Designing an antibody Fv against a DUF7718 domain-containing protein

The target was a DUF7718 domain-containing protein, or possibly a single domain of it, with the sequence: MSATEYVVPLGENARKRHYHESEKGKITAFVVQLEVFVNDQWREVIRYDSAHGFAHMDRYYLDGRKVKKDLNLDLSEALTLADEDIKENWKAYQRVFLEGR

The starting antibody Fv was: VH: QVQLVQSGAEVKKPGASVKVSCKASGYTFTDFKIHWVRQAPGQGLEWMGRIPLSSGTTKYAPRLQDRVTMTRDTSTSTVYMELSSLRSEDTAVYYCARSGDEGLDYWGQGTTVTVSS VL: DVVMTQSPLSLPVTLGQPASISCKSSQSLNLGFDKNLLNWFQQRPGQSPRRLIYEASNRDSGVPDRFSGSGSGTDFTLKISRVEAEDVGVYYCMQSFRLPFTFGQGTRLEIK

Co-folded model of the target and the binder:
């Protein structure tokens, strides 16, 4: 079992957190997450993870509401999608989160 | 309301196969996954595998993957589990259970499979 | 595979008294930000398992508030604040961190 974890700054008050485990070349667990700094703490905005053995996405809002979506992808595909989605779209996610919608 | 209704008890000889059904109702079938868990008499619980109902792409417990097959029929909202090359140690109650975002939230009533010579 | 170890395996309890069940995992179940993928199930005699707790501490709908879960990482606890006659059964922890899902051996709760 091999594990990788790192944080990538994306811009002012925004970062991507990346975690995955692999075994024999296959992804066995992952978290990829956009975090924004607000009210003196880092808050989750969008999280892709492998909890319960399948890939899904959780979207969080400043009012505490959370929305979940099953990705219907294998873990390797989901990890790649998660990394790319956050890389490409983090500004929009941050804006919506901070606007409280 | 969510219901998972399983097929009736089975008695099999060693070497045979058994196919247990699990019919789902009360929710959107393709939004969830079905897992199979078995319990030998007087024993604990053993996870056997799961099938996502949208894709049909299975994952099986390594101990069983050579002998277990899970399929679904979306038109009847039914999942099937087939276990081949039965042995006496396969005698157990077999449960189907639904999982969405938070794990195994609803369970079928169980199907007793007895393997004896 | 993640090994789940419960203690005690047998738990005789006087009605109205508290009960506590320990579950330990061979590896951390924390998938970041204190999201601990540990579940508790109750199996009453002759019945299917019923989920009580998910993500270590979240009580399922319809589960009495005398049941509570706590813990993180590798150490988890299910507590019943005041045991009732209907609580008789076997309690299982299960990790849902990675496949295959694995269960503890079970803790048999009995009224003495």
């Amino acid at each position: 079992m091999s594990a990788t974890e790192y944080v990538v700054p994306l811009g002012e008050n925004a970062r991507k957190r990346h975690y995955h485990e692999s075994e024999k070349g296959k992804i066995t667990a992952f978290v990829v997450q956009l975090e924004v700094f607000v009210n003196d703490q880092w808050r989750e905005v969008i999280r892709y993870d492998s909890a319960h053995g399948f890939a899904h996405m959780d979207r969080y809002y400043l009012d505490g509401r959370k929305v979940k979506k099953d990705l219907n992808l294998d873990l390797s595909e989901a990890l790649t999608l998660a990394d790319e989605d956050i890389k490409e779209n983090w500004k929009a996610y941050q804006r919506v989160f901070l606007e409280g919608r | 309301q969510v219901q998972l209704v399983q097929s009736g008890a089975e008695v099999k000889k060693p070497g045979a196969s058994v196919k247990v059904s699990c019919k789902a109702s009360g929710y959107t079938f393709t939004d969830f996954k079905i897992h199979w868990v078995r319990q030998a008499p007087g024993q604990g619980l053993e996870w056997m595998g799961r099938i996502p109902l949208s894709s049909g792409t299975t994952k099986y417990a390594p101990r069983l993957q050579d002998r277990v097959t899970m399929t679904r029929d979306t038109s009847t909202s039914t999942v099937y589990m087939e276990l081949s090359s039965l042995r006496s140690e396969d005698t157990a109650v077999y449960y189907c259970a639904r999982s969405g975002d938070e794990g195994l939230d609803y369970w079928g009533q169980g199907t007793t499979v007895t393997v004896s010579s | 595979d993640v090994v789940m170890t419960q203690s005690p395996l047998s738990l005789p309890v006087t009605l109205g008294q508290p009960a506590s069940i320990s579950c330990k995992s061979s590896q951390s179940l924390n998938l970041g930000f204190d999201k601990n993928l540990l579940n508790w199930f109750q199996q009453r005699p002759g019945q299917s398992p019923r989920r009580l707790i998910y993500e270590a501490s979240n009580r399922d709908s319809g589960v009495p508030d005398r049941f509570s879960g706590s813990g993180s990482g590798t150490d988890f606890t299910l507590k019943i604040s005041r045991v009732e006659a209907e609580d008789v059964g076997v309690y299982y922890c299960m990790q849902s961190f990675r496949l295959p899902f694995t269960f503890g051996q079970g803790t048999r709760l009995e009224i003495k």

The modelled site combined a surface of beta strands with loop residues, including the stretch from Ser50 to Phe54. Target residues carry no prefix here, while H: and L: mark the binder's heavy and light chains, each numbered sequentially rather than by an antibody scheme. Every structure and binding outcome below was computed, not measured. Each variant was made from, and compared with, the best design so far, called the reference.

1. H:Gly100Met and H:Gly103Gln, both in CDR-H3, together scored below the starting design. Replacing glycines adds bulk and restricts a loop's backbone, but neither design could be placed reliably on the target, so no contact explained the decline.

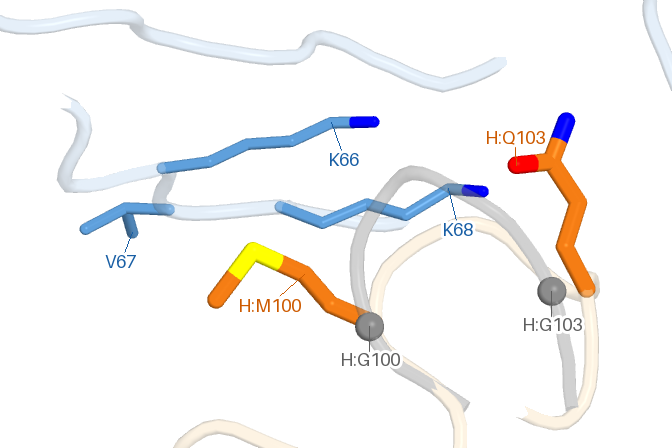
H:Gly100Met and H:Gly103Gln near target Lys66, Val67 and Lys68, with the old binder overlaid on the new pose, old side chains in gray, new ones in orange and target residues in blue. Throughout, dashed lines are the polar contacts of just the one model drawn; the text counts only contacts that most of the models share.

2. L:Leu31Tyr, in CDR-L1, reduced predicted binding. An aliphatic side chain gave way to a larger aromatic one bearing a hydroxyl. The binding mode was uncertain before and after, and leucine was retained.

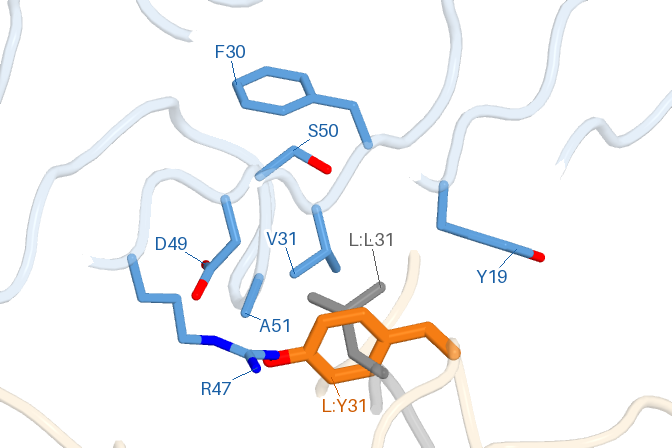
L:Leu31Tyr beside target Tyr19, Phe30, Val31, Arg47 and Asp49 to Ala51.

3. The combination of L:Gly32Thr, L:Phe33Leu and L:Leu37Pro was predicted to be damaging. It removed a flexible glycine and an aromatic ring from CDR-L1 and introduced a rigid proline. Any of these might have altered the loop, but there was no dependable model of the complex to tell which mattered.

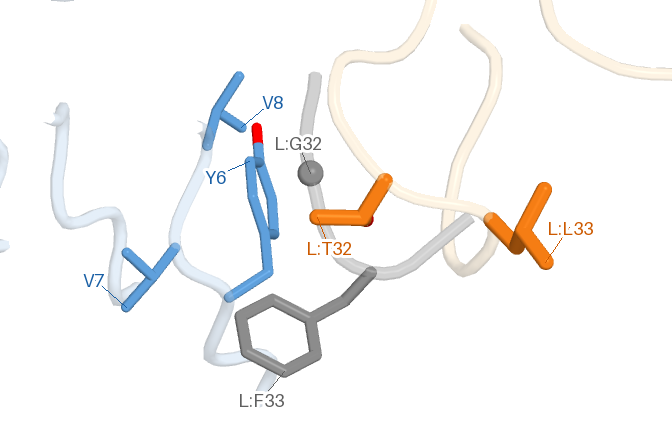
L:Gly32Thr and L:Phe33Leu near target Tyr6, Val7 and Val8, with the old binder overlaid on the new pose.

4. With L:Lys35Leu in CDR-L1 and L:Leu99Tyr in CDR-L3, the Fv was predicted to bind more weakly. One loop lost a positive charge and the other gained a ring. The docking remained too uncertain to suggest a cause, and both substitutions were dropped.

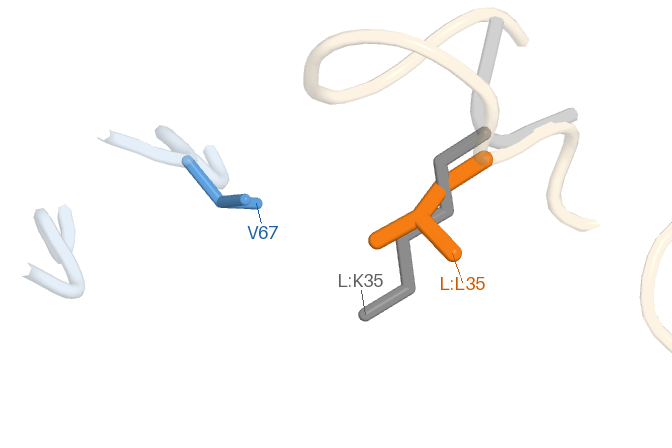
L:Lys35Leu near target Val67, with the old binder overlaid on the new pose.

5. L:Phe97Ile, in CDR-L3, left predicted binding essentially unchanged. Exchanging one hydrophobic side chain for another did not settle the Fv into a defined position, and the starting design remained the reference.

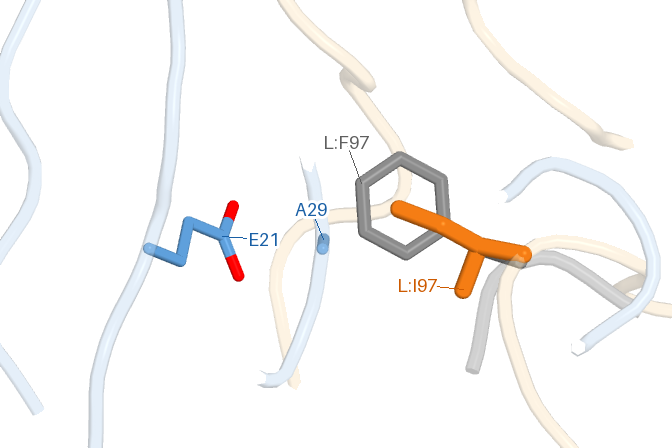
L:Phe97Ile with target Glu21 and Ala29.

6. L:Phe97Lys improved predicted binding and became the reference. A credible complex now emerged, in which L:Lys97 formed a salt bridge with target Glu21 and a backbone-to-backbone hydrogen bond with Gly53. Neither phenylalanine nor isoleucine could have paired with that carboxylate, so the positive charge probably helped to anchor the loop.

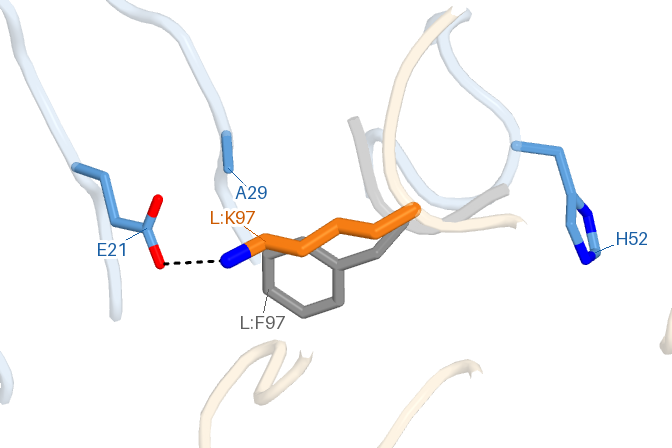
L:Phe97Lys with target Glu21, Ala29 and His52.

7. L:Leu37Met, in CDR-L1, was predicted to be tolerated, without a clear gain. Leucine had rested against target Ala51, and the longer methionine reached His52 as well. Elsewhere, H:Glu102 gained a salt bridge to Lys66, while L:Lys97 lost its backbone bond to Gly53. These changes may have offset one another, and the reference kept its leucine.

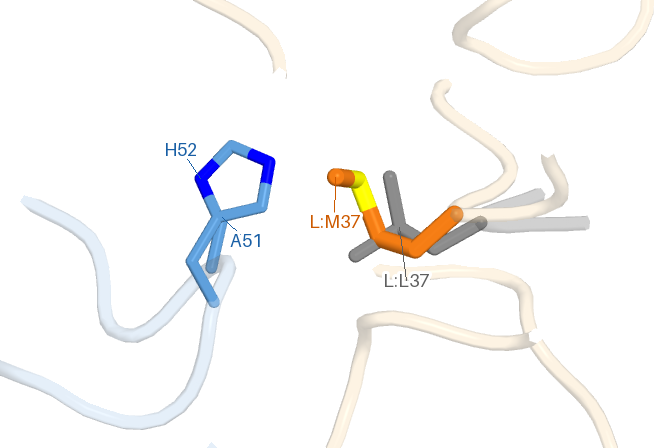
L:Leu37Met next to target Ala51 and His52.

8. L:Lys97Ser scored below the reference. Where lysine had engaged target Glu21 and Gly53, serine left the Fv without a reliable placement. Since serine is polar but short and uncharged, the earlier benefit apparently required more than removing a hydrophobic group. Lysine stayed.

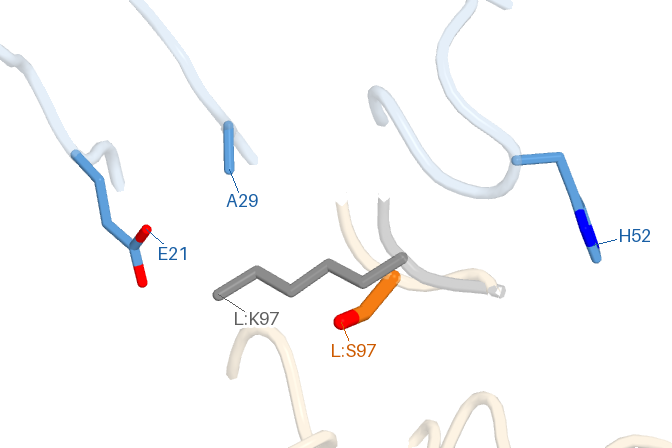
L:Lys97Ser with target Glu21, Ala29 and His52.

9. H:Lys33Arg in CDR-H1 and H:Gly103Ala in CDR-H3 were jointly predicted to be advantageous, and both were carried forward. Arginine preserved lysine's packing against target Phe54 and its salt bridge to Asp70, while alanine, like glycine, only grazed His52. Farther away, L:Phe33 gained a backbone hydrogen bond to Glu5 but lost its packing against Tyr19, and L:Arg98 lost a hydrogen bond to Thr28. These contacts did not clearly explain the gain, and neither substitution could be credited alone.

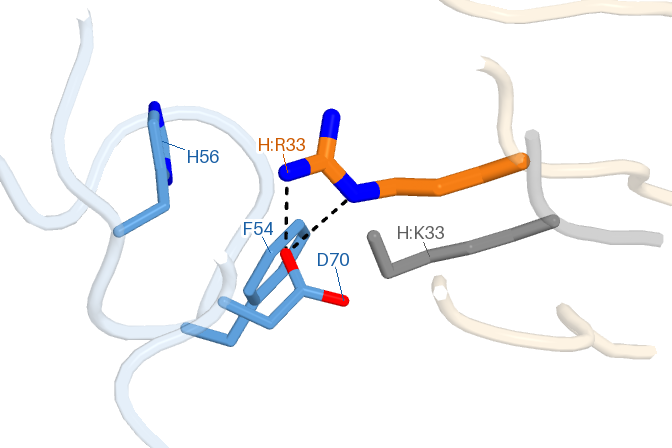
H:Lys33Arg among target Phe54, His56 and Asp70.

10. H:Arg33Phe together with L:Phe33Tyr made the modelled interface deteriorate, and neither was kept. H:Phe33 still lay against target Phe54 but had no charge to offer Asp70. L:Tyr33 hydrogen-bonded to the backbone of His18, while the bond to Glu5 disappeared. L:Arg98 gained a salt bridge to Glu23, but H:Asp101 lost one to Lys68 and L:Leu99 no longer pressed against His52. Weaker charge pairing by the heavy chain was one possible cause, although the two substitutions were not separated.

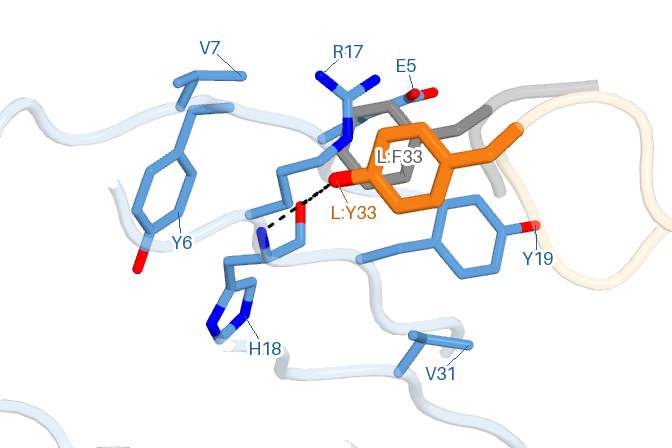
L:Phe33Tyr against target Glu5 to Val7, Arg17 to Tyr19 and Val31.

11. The variant carrying L:Asn30Trp, L:Ser96Thr and L:Lys97Gln scored far below the reference and was discarded. In CDR-L1, tryptophan packed against target Tyr19, which asparagine had only brushed. In CDR-L3, threonine kept the backbone bond to His52 and added packing there. Glutamine, however, lost both the Glu21 salt bridge and the Gly53 bond, and H:Arg33 came close to the like-charged Lys68. Losing the charge of L:Lys97 was a likely contributor, given the result with serine alone.

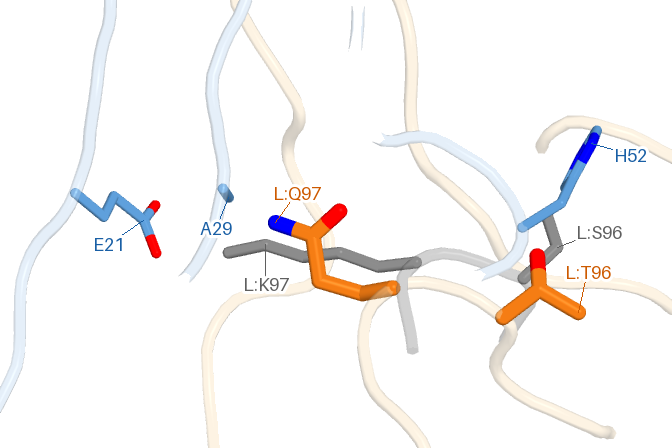
L:Ser96Thr and L:Lys97Gln with target Glu21, Ala29 and His52.

12. L:Leu31Tyr, now made in the current reference, greatly reduced predicted binding and was again rejected. Leucine had packed against target Val31 and Ala51. Tyrosine kept these contacts, reached Ala29, and hydrogen-bonded to Ser50 and to the backbones of Phe30, Ser50 and Ala51. L:Phe33 also gained packing, although L:Lys97 lost its bond to Gly53. The contacts alone did not account for so large a fall. Perhaps the ring crowded the site or its hydroxyl was costly to bury, since new hydrogen bonds must repay those lost with water.

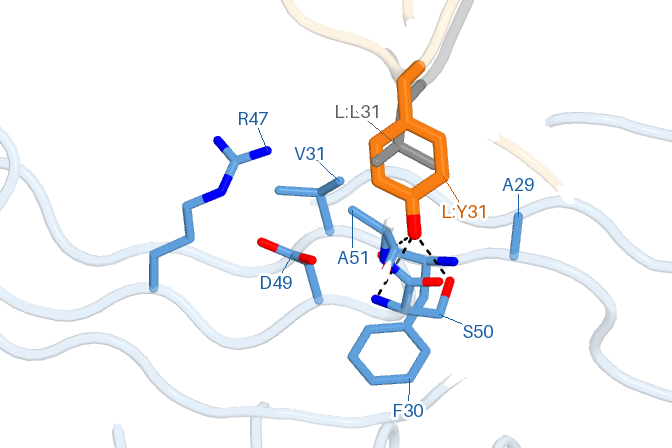
L:Leu31Tyr among target Ala29 to Val31, Arg47 and Asp49 to Ala51.

13. L:Phe33Asp and L:Phe101Gln gave an Fv predicted to bind more weakly, so both phenylalanines stayed. Aspartate formed a salt bridge with target Arg47, at the expense of the backbone bond to Glu5 and packing across Glu5, Val7, Arg17 and His18. In CDR-L3, glutamine scarcely reached His52, against which the ring had rested, and L:Leu99 lost its packing there too. New contacts elsewhere, including a salt bridge from L:Arg98 to Glu23, seemingly could not make up for the missing aromatic surfaces.

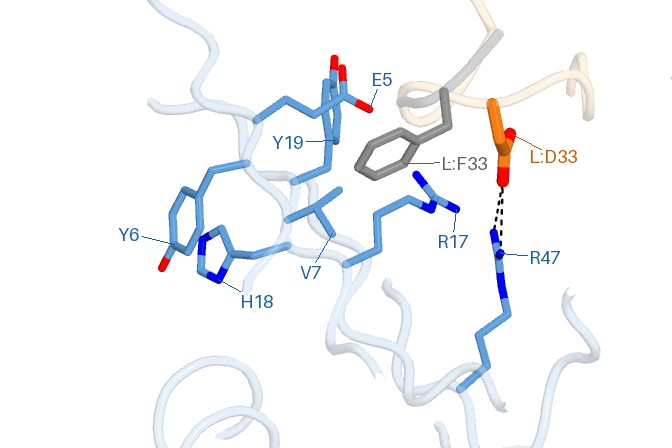
L:Phe33Asp with target Glu5 to Val7, Arg17 to Tyr19 and Arg47.

14. L:Gly32Leu with L:Phe33His scored about level with the reference and was not adopted. Glycine had made little contact, whereas leucine covered target Glu5, Arg17, Tyr19 and Val31. Histidine hydrogen-bonded to Glu5 but lacked phenylalanine's packing, so the leucine may have taken over that role. Other changes were also mixed: L:Asp34 paired with Arg47 but approached the like-charged Glu44, while H:Asp101 lost a salt bridge to Lys66 and L:Lys97 its bond to Gly53.

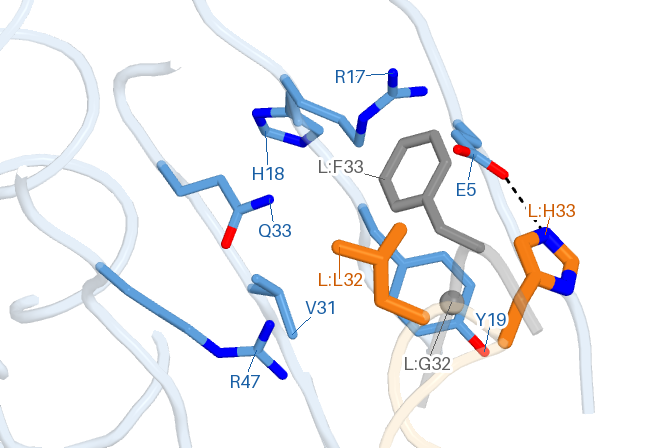
L:Gly32Leu and L:Phe33His near target Glu5, Arg17 to Tyr19, Val31, Gln33 and Arg47.

15. With H:Pro52Lys, H:Ser99Asp and L:Ser96Asp, the modelled interface improved, and all three entered the reference. In CDR-H2, proline had only skimmed target Asp70, whereas lysine formed a salt bridge with it and packed against both it and Phe54. In CDR-H3, H:Ser99 had lacked a consistent contact, but aspartate packed against His52 and hydrogen-bonded to it. L:Asp96 kept the backbone bond to His52 and added packing. Carboxylates can accept hydrogen bonds from an imidazole ring, which may explain why acidic residues suited this region, though no substitution was tested alone. Nearby, H:Arg33 lost its bridge to Asp70 and H:Arg50 its packing against Phe54. Meanwhile H:Glu102 paired with Lys66, H:Ala103 settled against His52, and L:Leu31 gained a backbone hydrogen bond to Arg47.

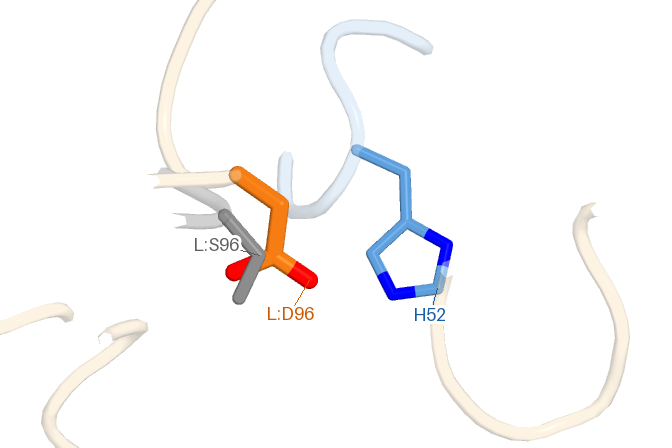
L:Ser96Asp beside target His52.

16. H:Leu53Pro, in CDR-H2, made no appreciable difference to predicted binding. Neither residue made a persistent contact with the target, which probably explained the tolerance. Leucine was retained.

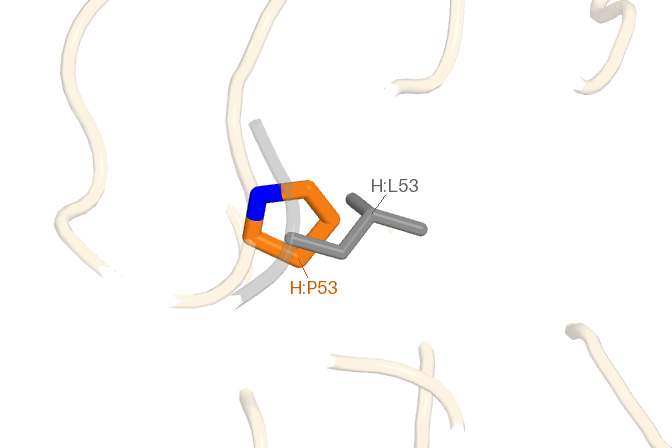
H:Leu53Pro, with no target residue near enough to be shown.

The best design overall was variant 15, which had a confidently modelled interface and was predicted to bind far more tightly than the start. It carried H:Lys33Arg, H:Pro52Lys, H:Ser99Asp, H:Gly103Ala, L:Ser96Asp and L:Phe97Lys.

Its sequence was: VH: QVQLVQSGAEVKKPGASVKVSCKASGYTFTDFRIHWVRQAPGQGLEWMGRIKLSSGTTKYAPRLQDRVTMTRDTSTSTVYMELSSLRSEDTAVYYCARDGDEALDYWGQGTTVTVSS VL: DVVMTQSPLSLPVTLGQPASISCKSSQSLNLGFDKNLLNWFQQRPGQSPRRLIYEASNRDSGVPDRFSGSGSGTDFTLKISRVEAEDVGVYYCMQDKRLPFTFGQGTRLEIK

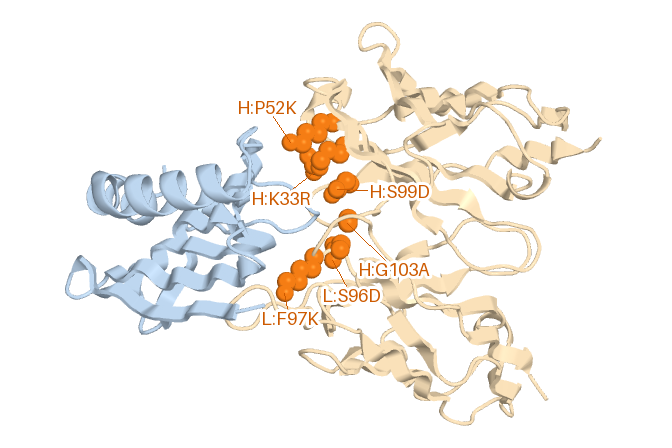
The whole final complex, with the target in pale blue, the binder in pale orange and side chains that differ from the start as orange spheres.

Taken together, the predictions favored a binder that surrounded the target's His52 loop and paired with charges on the neighbouring strands. The clearest single preference was for lysine at L:97, opposite Glu21, which L:Arg98 also engaged in the best design. His52 was held by acidic H:Asp99 and L:Asp96, small H:Ala103 and aromatic L:Phe101, while L:Leu37, L:Leu99 and H:Arg33 covered Ala51, Gly53 and Phe54, respectively. Positive H:Lys52 met Asp70, and negative H:Glu102 met Lys66. Support for most of these positions came from grouped substitutions or modelled contacts and was therefore less direct. On the strands, the models favored leucine at L:31 and a bulky hydrophobic group near Arg17 and Tyr19, supplied by L:Phe33.

The predictions argued against an uncharged residue at L:97, tyrosine at L:31, and giving up both L:Phe33 and L:Phe101 for polar side chains. Additional contacts were not, by themselves, a sign of better predicted binding.